Target, an HTH myb-type domain-containing protein from Rhizophagus (possibly one domain of it): MSKVTKEPLFTKEADKSIIDCMVNQGYETLYPNNHFAEIEKVIPEYKAKRIRQRWVDKLKPGLNRDRLSKEEKEFVVQWIKKNLGPNDEIKWKDLISDMEEEFHTLRPDNIPKNYWYTLQRKLLSKISHNEELTPLQILSLLSPNPQLTG

Starting design, a 68-residue minibinder: MSRRERRRRRIRRLARELDRDFDEMAAYDDDEEYDYYYYNDDEEAFDGLTFAEMNRLFFQLLRLALNA

A model of the two together, with the target as the first chain:
């Protein structure tokens, strides 16, 4: 039976290697369709998918990873209310683009997304507590009643 | 009041409260750490729901509030 091991957390050395490949060695130009797979060859402890995730969320130059301002939090909420699609999907790329236009800063996707999910948990926890209902019971309450009454 | 009418009133109240609380919490500047965790849609988010299920529940309530 083979040993199951988790992929390791990214070290400062691994982060430096990713940045060096992308920024200093120009991997995006050299390998336009597979640069993260090529970086995996340099740091084989990490899969290309994980390397890509690390780059876009944390390492990419110009990312603003500071806490969201009050104004940004309000913008995220109002944007979602206005742009709620028919499939209840949030188009995070569109939100990030509109935030860049409004606040002149580039946000990684995970920061407004994590704020949104934290906010959802807080709000649903409050409803669940006040109504003494589980989230599944609240979902059941929202289901249409097939009986018609006068 | 009929059972159906009580249910409708309860749903409308929940939707209004959610919309009000949503705006209030967005305006409130708290220091909670929310930017250090990556969430997958199939992970548990809250009380037995996945993130996808929590999102669906929330949007159902929010749509009712916006359409009211």
């Amino acid at each position: 039976m083979s040993k199951v091991t988790k992929e390791p957390l990214f070290t400062k050395e691994a982060d430096k290697s990713i940045i060096d490949c992308m920024v200093n060695q120009g991997y995006e130009t050299l390998y336009p369709n597979n640069h993260f797979a090529e970086i995996e060859k340099v740091i084989p402890e990490y899969k290309a998918k994980r390397i890509r995730q690390r780059w876009v969320d944390k390492l990419k130059p110009g990312l603003n990873r500071d806490r969201l301002s009050k104004e940004e939090k309000e913008f995220v909420v109002q944007w979602i209310k206005k742009n709620l699609g028919p499939n209840d999907e949030i188009k995070w790329k569109d939100l990030i683009s509109d935030m860049e236009e409004e606040f002149h800063t580039l946000r990684p996707d995970n920061i407004p997304k994590n704020y949104w999910y934290t906010l959802q948990r807080k709000l649903l926890s409050k409803i669940s507590h006040n109504e003494e209902l589980t989230p599944l019971q609240i979902l059941s309450l929202l289901s249409p009643n097939p009986q018609l009454t006068g | 009041m009929s059972r159906r009418e009580r249910r409708r009133r309860r749903i409308r109240r929940l939707a209004r409260e959610l919309d009000r609380d949503f705006d209030e919490m967005a305006a409130y500047d708290d220091d909670e750490e929310y930017d250090y965790y990556y969430y997958n849609d199939d992970e548990e988010a809250f009380d037995g729901l996945t993130f996808a299920e929590m999102n669906r529940l929330f949007f159902q309530l929010l749509r009712l509030a916006l359409n009211a």

The site combined a hydrophobic surface on the target's helices, including V77, W116, L119, L123, L124 and L142, with charged residues such as R67, K73, K81, K122 and E131. The binder met it with two helices joined by a long loop rich in acidic residues and tyrosines. All complexes described here were modeled, so the structures and binding outcomes are predictions rather than measurements. Each design was built on, and compared with, the best one so far, termed the baseline.

## Design 1: position 33

E33->D, in the binder's loop, increased predicted affinity. The glutamate had only grazed target R67, whereas the aspartate rested against it. The shorter side chain kept its negative charge and may have fitted more readily beside the arginine. Although binder E32 lost its salt bridge to target K122, this design became the baseline.

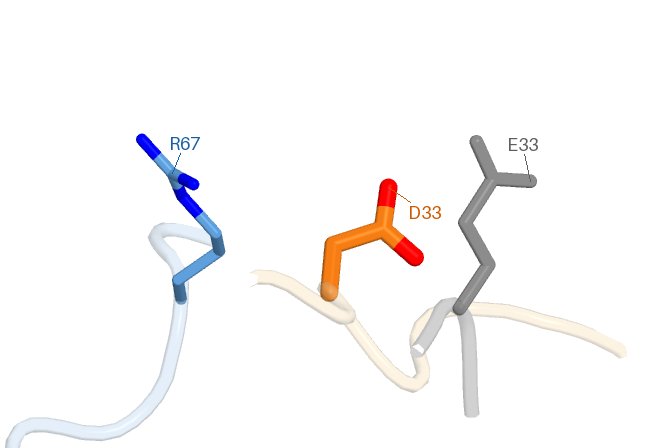
E33->D beside target R67, with the old binder laid onto the new pose, the old side chain in gray, the new one in orange and target residues in blue. Dashes in these pictures mark polar contacts in a single prediction; the text goes by what most predictions agree on, which may be fewer bonds.

## Design 2: position 41

With D41->E, computed binding was essentially unchanged. This loop aspartate had only brushed target Y117, and the longer glutamate found no stable partner. The position appeared peripheral, and the baseline stood.

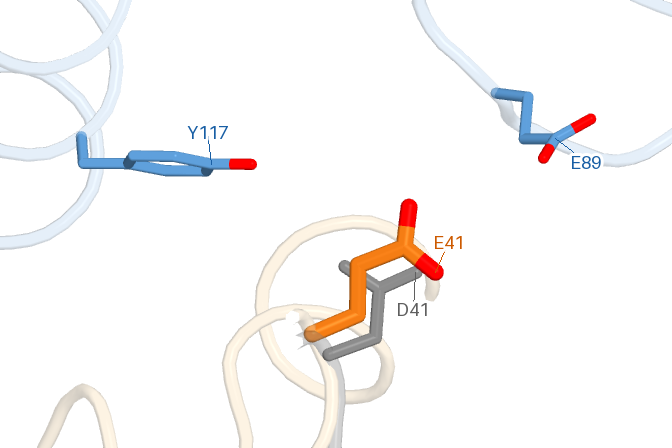
D41->E with target E89 and Y117.

## Design 3: positions 33 and 45

Computed binding went down with D33->E + A45->G, and the pair was discarded. Restoring glutamate loosened the contact with target R67, while glycine, like alanine, only skimmed target R121. Binder Y34 and D35 also lost contacts with target N114 and I111, respectively. The result agreed with the earlier preference for aspartate at 33, although a loop made more flexible by glycine could also have contributed.

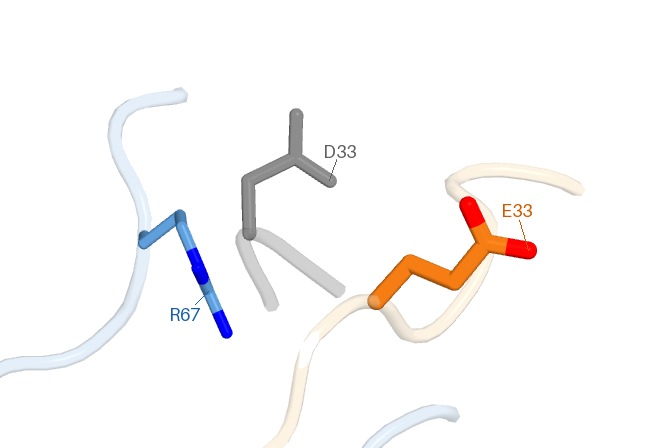
D33->E near target R67, with the old binder laid onto the new pose.

## Design 4: positions 17 and 59

E17->T + F59->Y decreased predicted affinity and was not kept. Threonine, in the first helix, removed a like-charge pairing with target E131 but made no steady contact of its own. In the second helix, F59 had nestled among target I80, L84, D88, I90 and W116. Tyrosine gained a hydrogen bond to W116 but lost I80, and binder N55 lost its own bond to W116. A hydroxyl may have suited this largely nonpolar pocket poorly, though threonine's weak helix propensity was another possible cause.

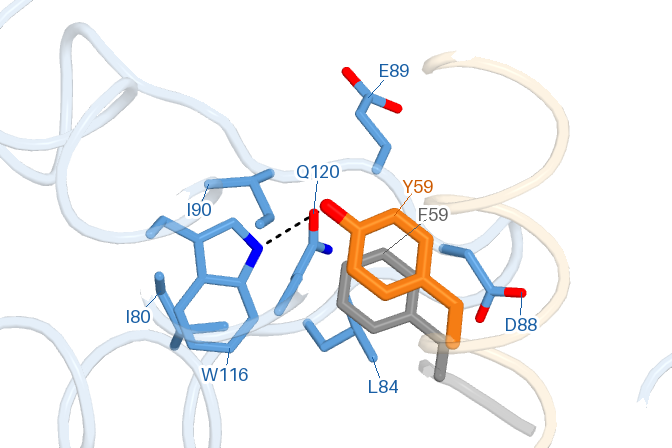
F59->Y among target I80, L84, D88, E89, I90, W116 and Q120.

## Design 5: position 26

Predicted affinity fell with A26->V, near the end of the first helix. Alanine had touched target V77, and the branched valine reached E74 as well. The adjoining loop rearranged its contacts: binder D30 gave up its backbone hydrogen bond and salt bridge to target K73 and paired with K122 instead. That shift may have offset the added contact in this background, and alanine was retained.

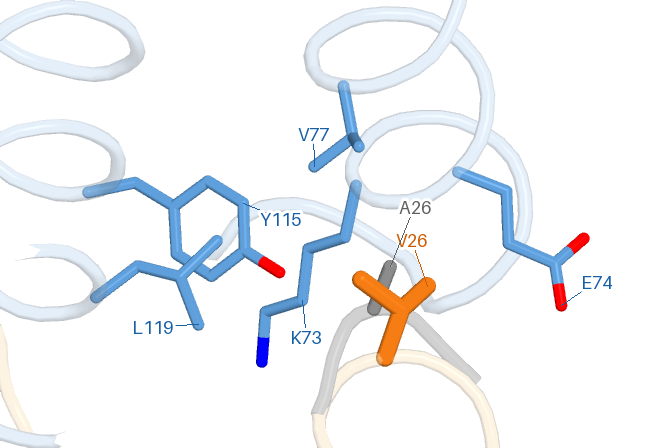
A26->V with target K73, E74, V77, Y115 and L119.

## Design 6: positions 22 and 36

F22->L + Y36->D raised computed binding. In the first helix, leucine preserved the phenylalanine's hydrophobic contacts with target V77, W116, L119 and L123, losing only K81. In the loop, Y36 had been hydrogen-bonded to target N110, N114 and T118, whereas aspartate merely approached K58. Elsewhere, binder D23 regained a hydrogen bond to target Q78, and Y39 settled against Y117.

Lost contacts at the substituted positions could not explain the gain. Leucine may have fitted more easily, or the added negative charge may have suited the basic surface nearby. Neither was tested alone, and both entered the baseline.

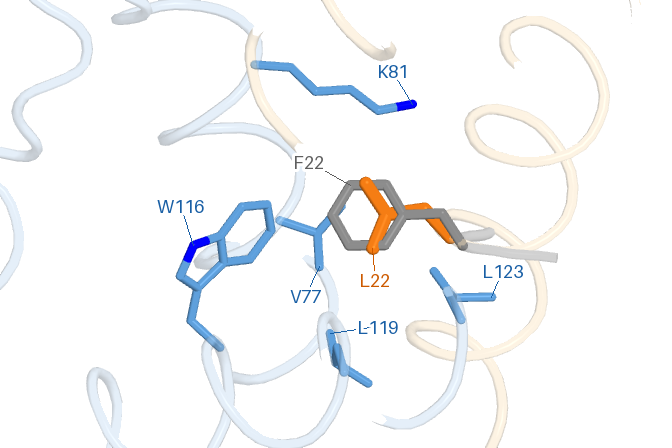
F22->L with target V77, K81, W116, L119 and L123.

## Design 7: positions 3 and 26

R3->Q + A26->S left predicted affinity about level, and the baseline did not change. Position 3, at the start of the first helix, had no lasting target contact with either residue. Serine at 26 kept target V77 but lost the E74 contact that alanine made in this baseline, suggesting that a small polar residue was tolerable there.

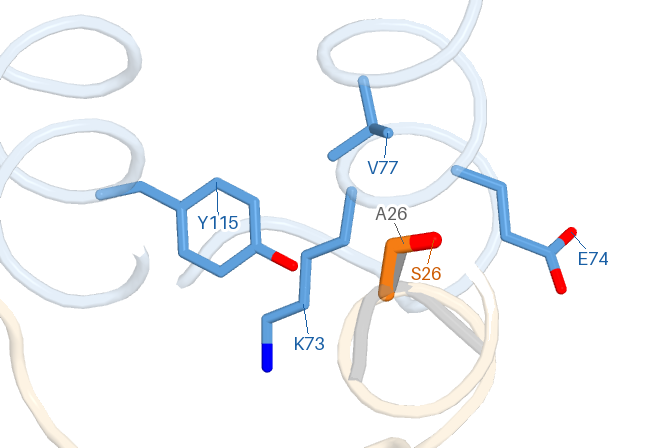
A26->S with target K73, E74, V77 and Y115.

## Design 8: positions 17 and 55

Computed binding held steady with E17->R + N55->Q, which was not adopted. Arginine relieved the like-charge pairing with target E131 but made only glancing contact, and binder R13 lost its salt bridge to that residue. In the second helix, N55 had formed hydrogen bonds to target W116, Q120 and the backbone of D88, whereas glutamine simply leaned on Q120. Either these changes canceled out or neither mattered much.

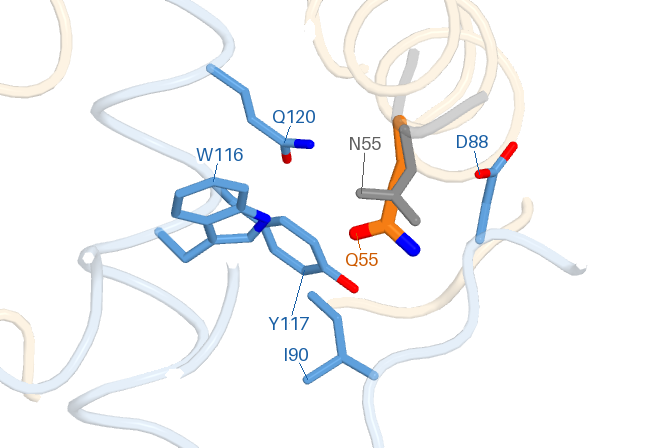
N55->Q with target D88, I90, W116, Y117 and Q120.

## Design 9: positions 41 and 60

D41->N + Q60->P made no appreciable difference to predicted affinity and was set aside. Asparagine lost the marginal contact with target Y117, again suggesting a minor role for position 41. Proline, in the second helix, gave up the glutamine's contact with target L142. Because proline lacks a backbone amide hydrogen and usually disrupts helices, this tolerance was surprising and gave little assurance about folding.

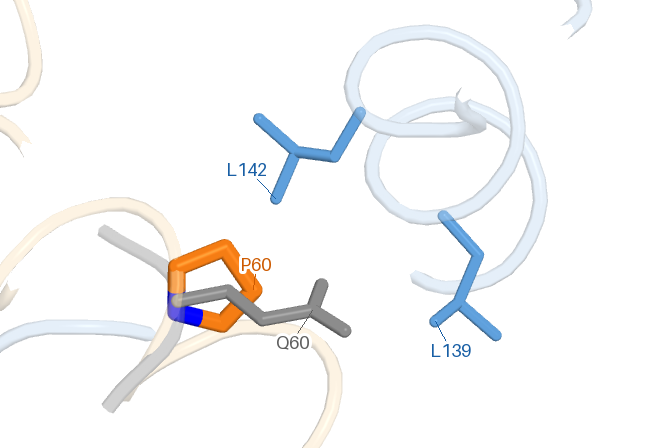
Q60->P near target L139 and L142.

## Design 10: position 31

After D31->A, computed binding stayed where it was, as did the baseline. The loop aspartate had lain at the edge of target R67, and alanine lightly touched R67 and K73. Binder Y34 gained contacts with target L68 while D30 lost its backbone bond to K73. Even beside these basic residues, the charge at 31 seemed dispensable.

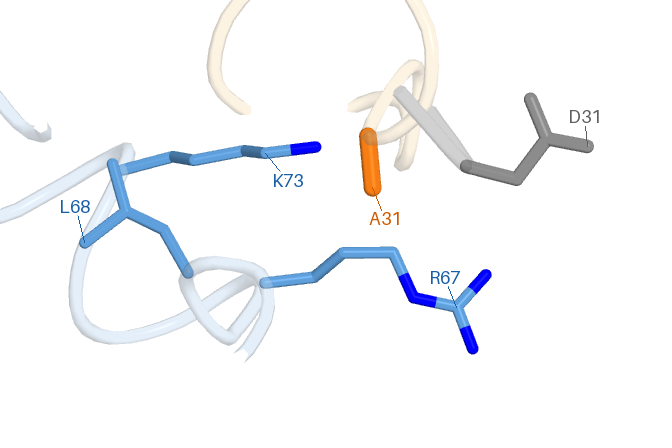
D31->A with target R67, L68 and K73.

## Design 11: position 17

E17->R on its own produced no clear change in predicted affinity and was not carried forward. This time the arginine formed a salt bridge with target E131, replacing an apparent repulsion, while binder L14 lost contact with target I127. Binder R10 and R13 already offered positive charge near E131, so another arginine may have had little to add.

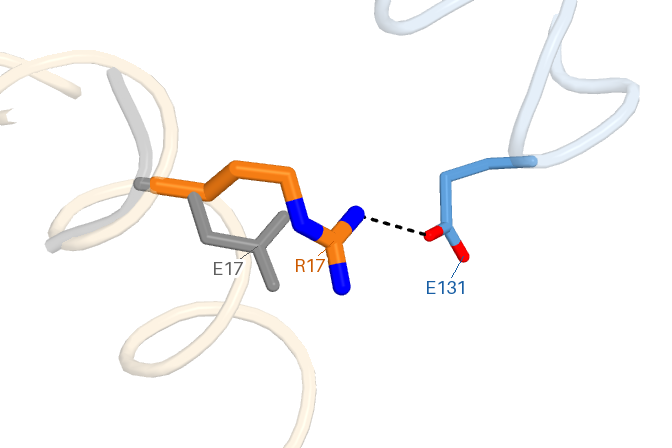
E17->R beside target E131.

## Design 12: position 26

On the baseline containing L22 and D36, A26->V left computed binding roughly the same. Valine added target K73 to the alanine's contacts with E74 and V77, but binder D23 lost its hydrogen bond to target Q78. The penalty in design 5 thus seemed to depend on the background. Extra bulk had helped in neither setting, and alanine stayed.

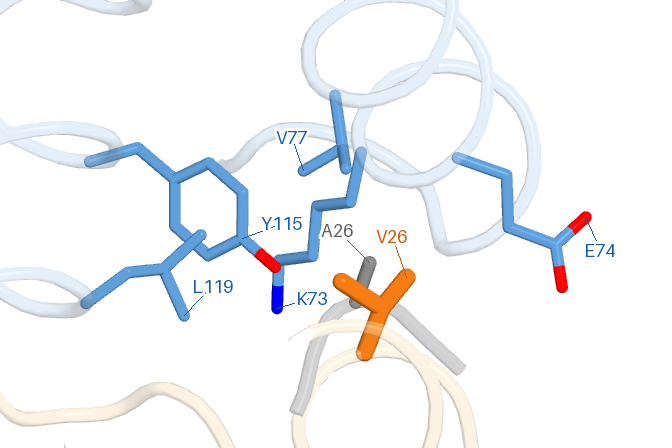
A26->V among target K73, E74, V77, Y115 and L119.

## Design 13: position 60

Predicted affinity was similarly placed before and after Q60->Y, so glutamine remained. Tyrosine lay against target L142 as glutamine had, and its ring reached no new partner. Together with the proline variant, this suggested that position 60 contributed little to the interface.

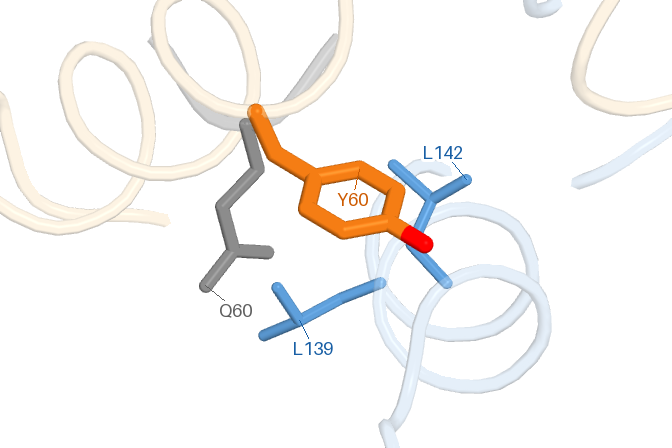
Q60->Y near target L139 and L142.

## Design 14: positions 35 and 54

D35->W + M54->F sent computed binding sharply down and was rejected. D35 had tied the loop to the target through salt bridges with K58 and R65, backbone hydrogen bonds to K58 and N110, and contact with I111. Tryptophan replaced all of this with a backbone bond to N114. In the second helix, phenylalanine kept the methionine's contacts with target Q120, R121 and L124 but lost Y117, and binder F46 parted from L124.

Removing a small acid from a basic patch was a plausible cause. So was crowding by a rigid ring where flexible methionine had fitted, and the paired design could not separate the two.

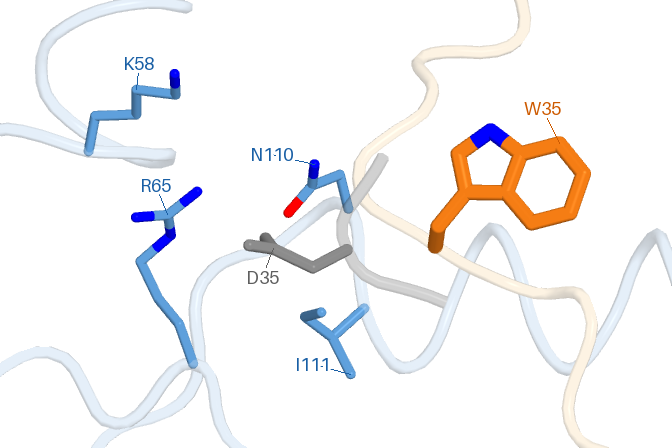
D35->W with target K58, R65, N110 and I111.

## Design 15: position 55

Alone, N55->Q neither increased nor decreased predicted affinity noticeably, and the baseline was kept. Here glutamine preserved the hydrogen bonds to target W116, Q120 and the D88 backbone and also touched I90, while binder M54 lost L124. Since design 8 had fared similarly without those bonds, they did not appear decisive.

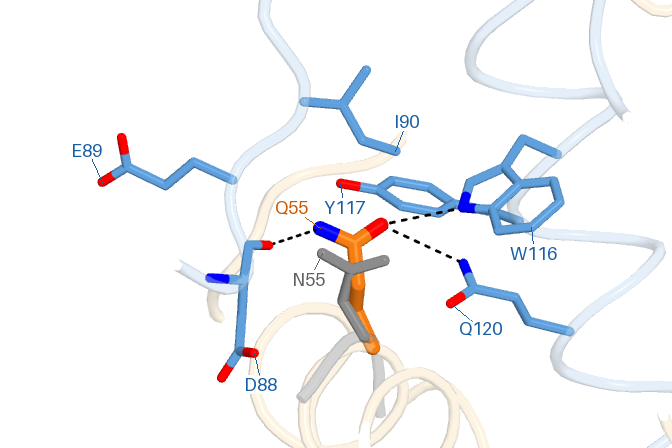
N55->Q with target D88, E89, I90, W116, Y117 and Q120.

## Design 16: positions 14 and 37

With L14->I + Y37->E, computed binding went up, and both substitutions were kept. Isoleucine, in the first helix, touched target I127 and E131 just as leucine had. In the loop, glutamate retained the backbone hydrogen bond to target N114 but lost the tyrosine's close packing there. Binder D35 gained hydrogen bonds to N114 while giving up its salt bridge with R65, showing that this bridge was not essential to the prediction. As in design 6, replacing a loop tyrosine with an acid accompanied a gain, but the companion substitution prevented firm attribution.

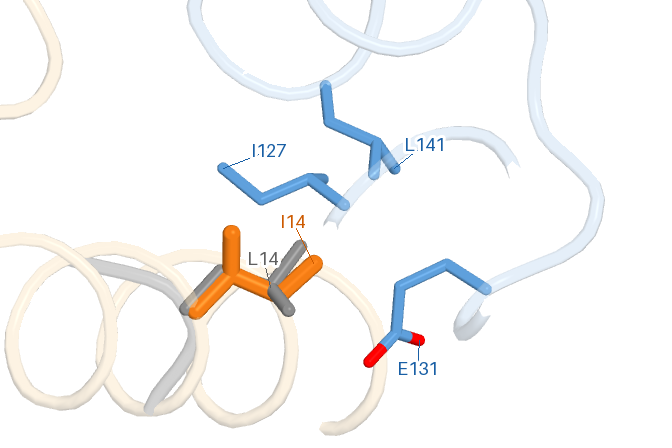
L14->I with target I127, E131 and L141.

## The resulting binder and the target's preferences

Design 16 was the best overall, with a confidently modeled interface and a predicted affinity far above that of the starting design. It carried L14->I + F22->L + E33->D + Y36->D + Y37->E.

Final sequence: MSRRERRRRRIRRIARELDRDLDEMAAYDDDEDYDDEYYNDDEEAFDGLTFAEMNRLFFQLLRLALNA

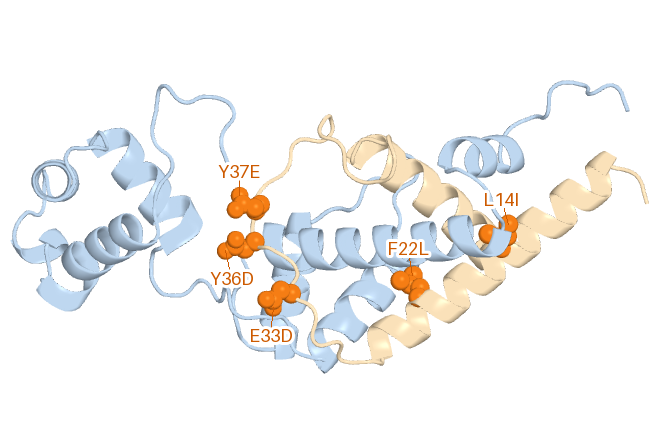
The whole final complex, with the target in pale blue, the binder in pale orange and side chains that differ from the start as orange spheres.

The predictions favored a hydrophobic core bordered by complementary charges. Binder I11, I14, L18, L22 and M25 in the first helix, F46 in the loop, and M54, L57, F58, F59, L61 and L62 in the second helix covered the target's nonpolar surface. Around them, binder R10 and R13 paired with target E131 and R63 with D88, while D19, D21 and D23 met target K81 and K126. Most of these positions were never varied, so their importance was inferred from contacts alone.

In the loop, the models favored acidic side chains toward the target's basic residues. Aspartate at 33 was the only gain traced to a single substitution. Acids at 36 and 37 appeared in improved designs, alongside leucine at 22 and isoleucine at 14. Binder D29, D30 and E32 engaged target K73 and K122, while Y34 and Y39 supplied aromatic contacts.

Alanine sufficed at 26, and changes at 3, 31, 41, 55 and 60, or an arginine at 17, brought no predicted benefit. The predictions argued most strongly against bulky aromatics at 35 and 54 together, and also against T17 with Y59, E33 with G45 and, in one background, valine at 26.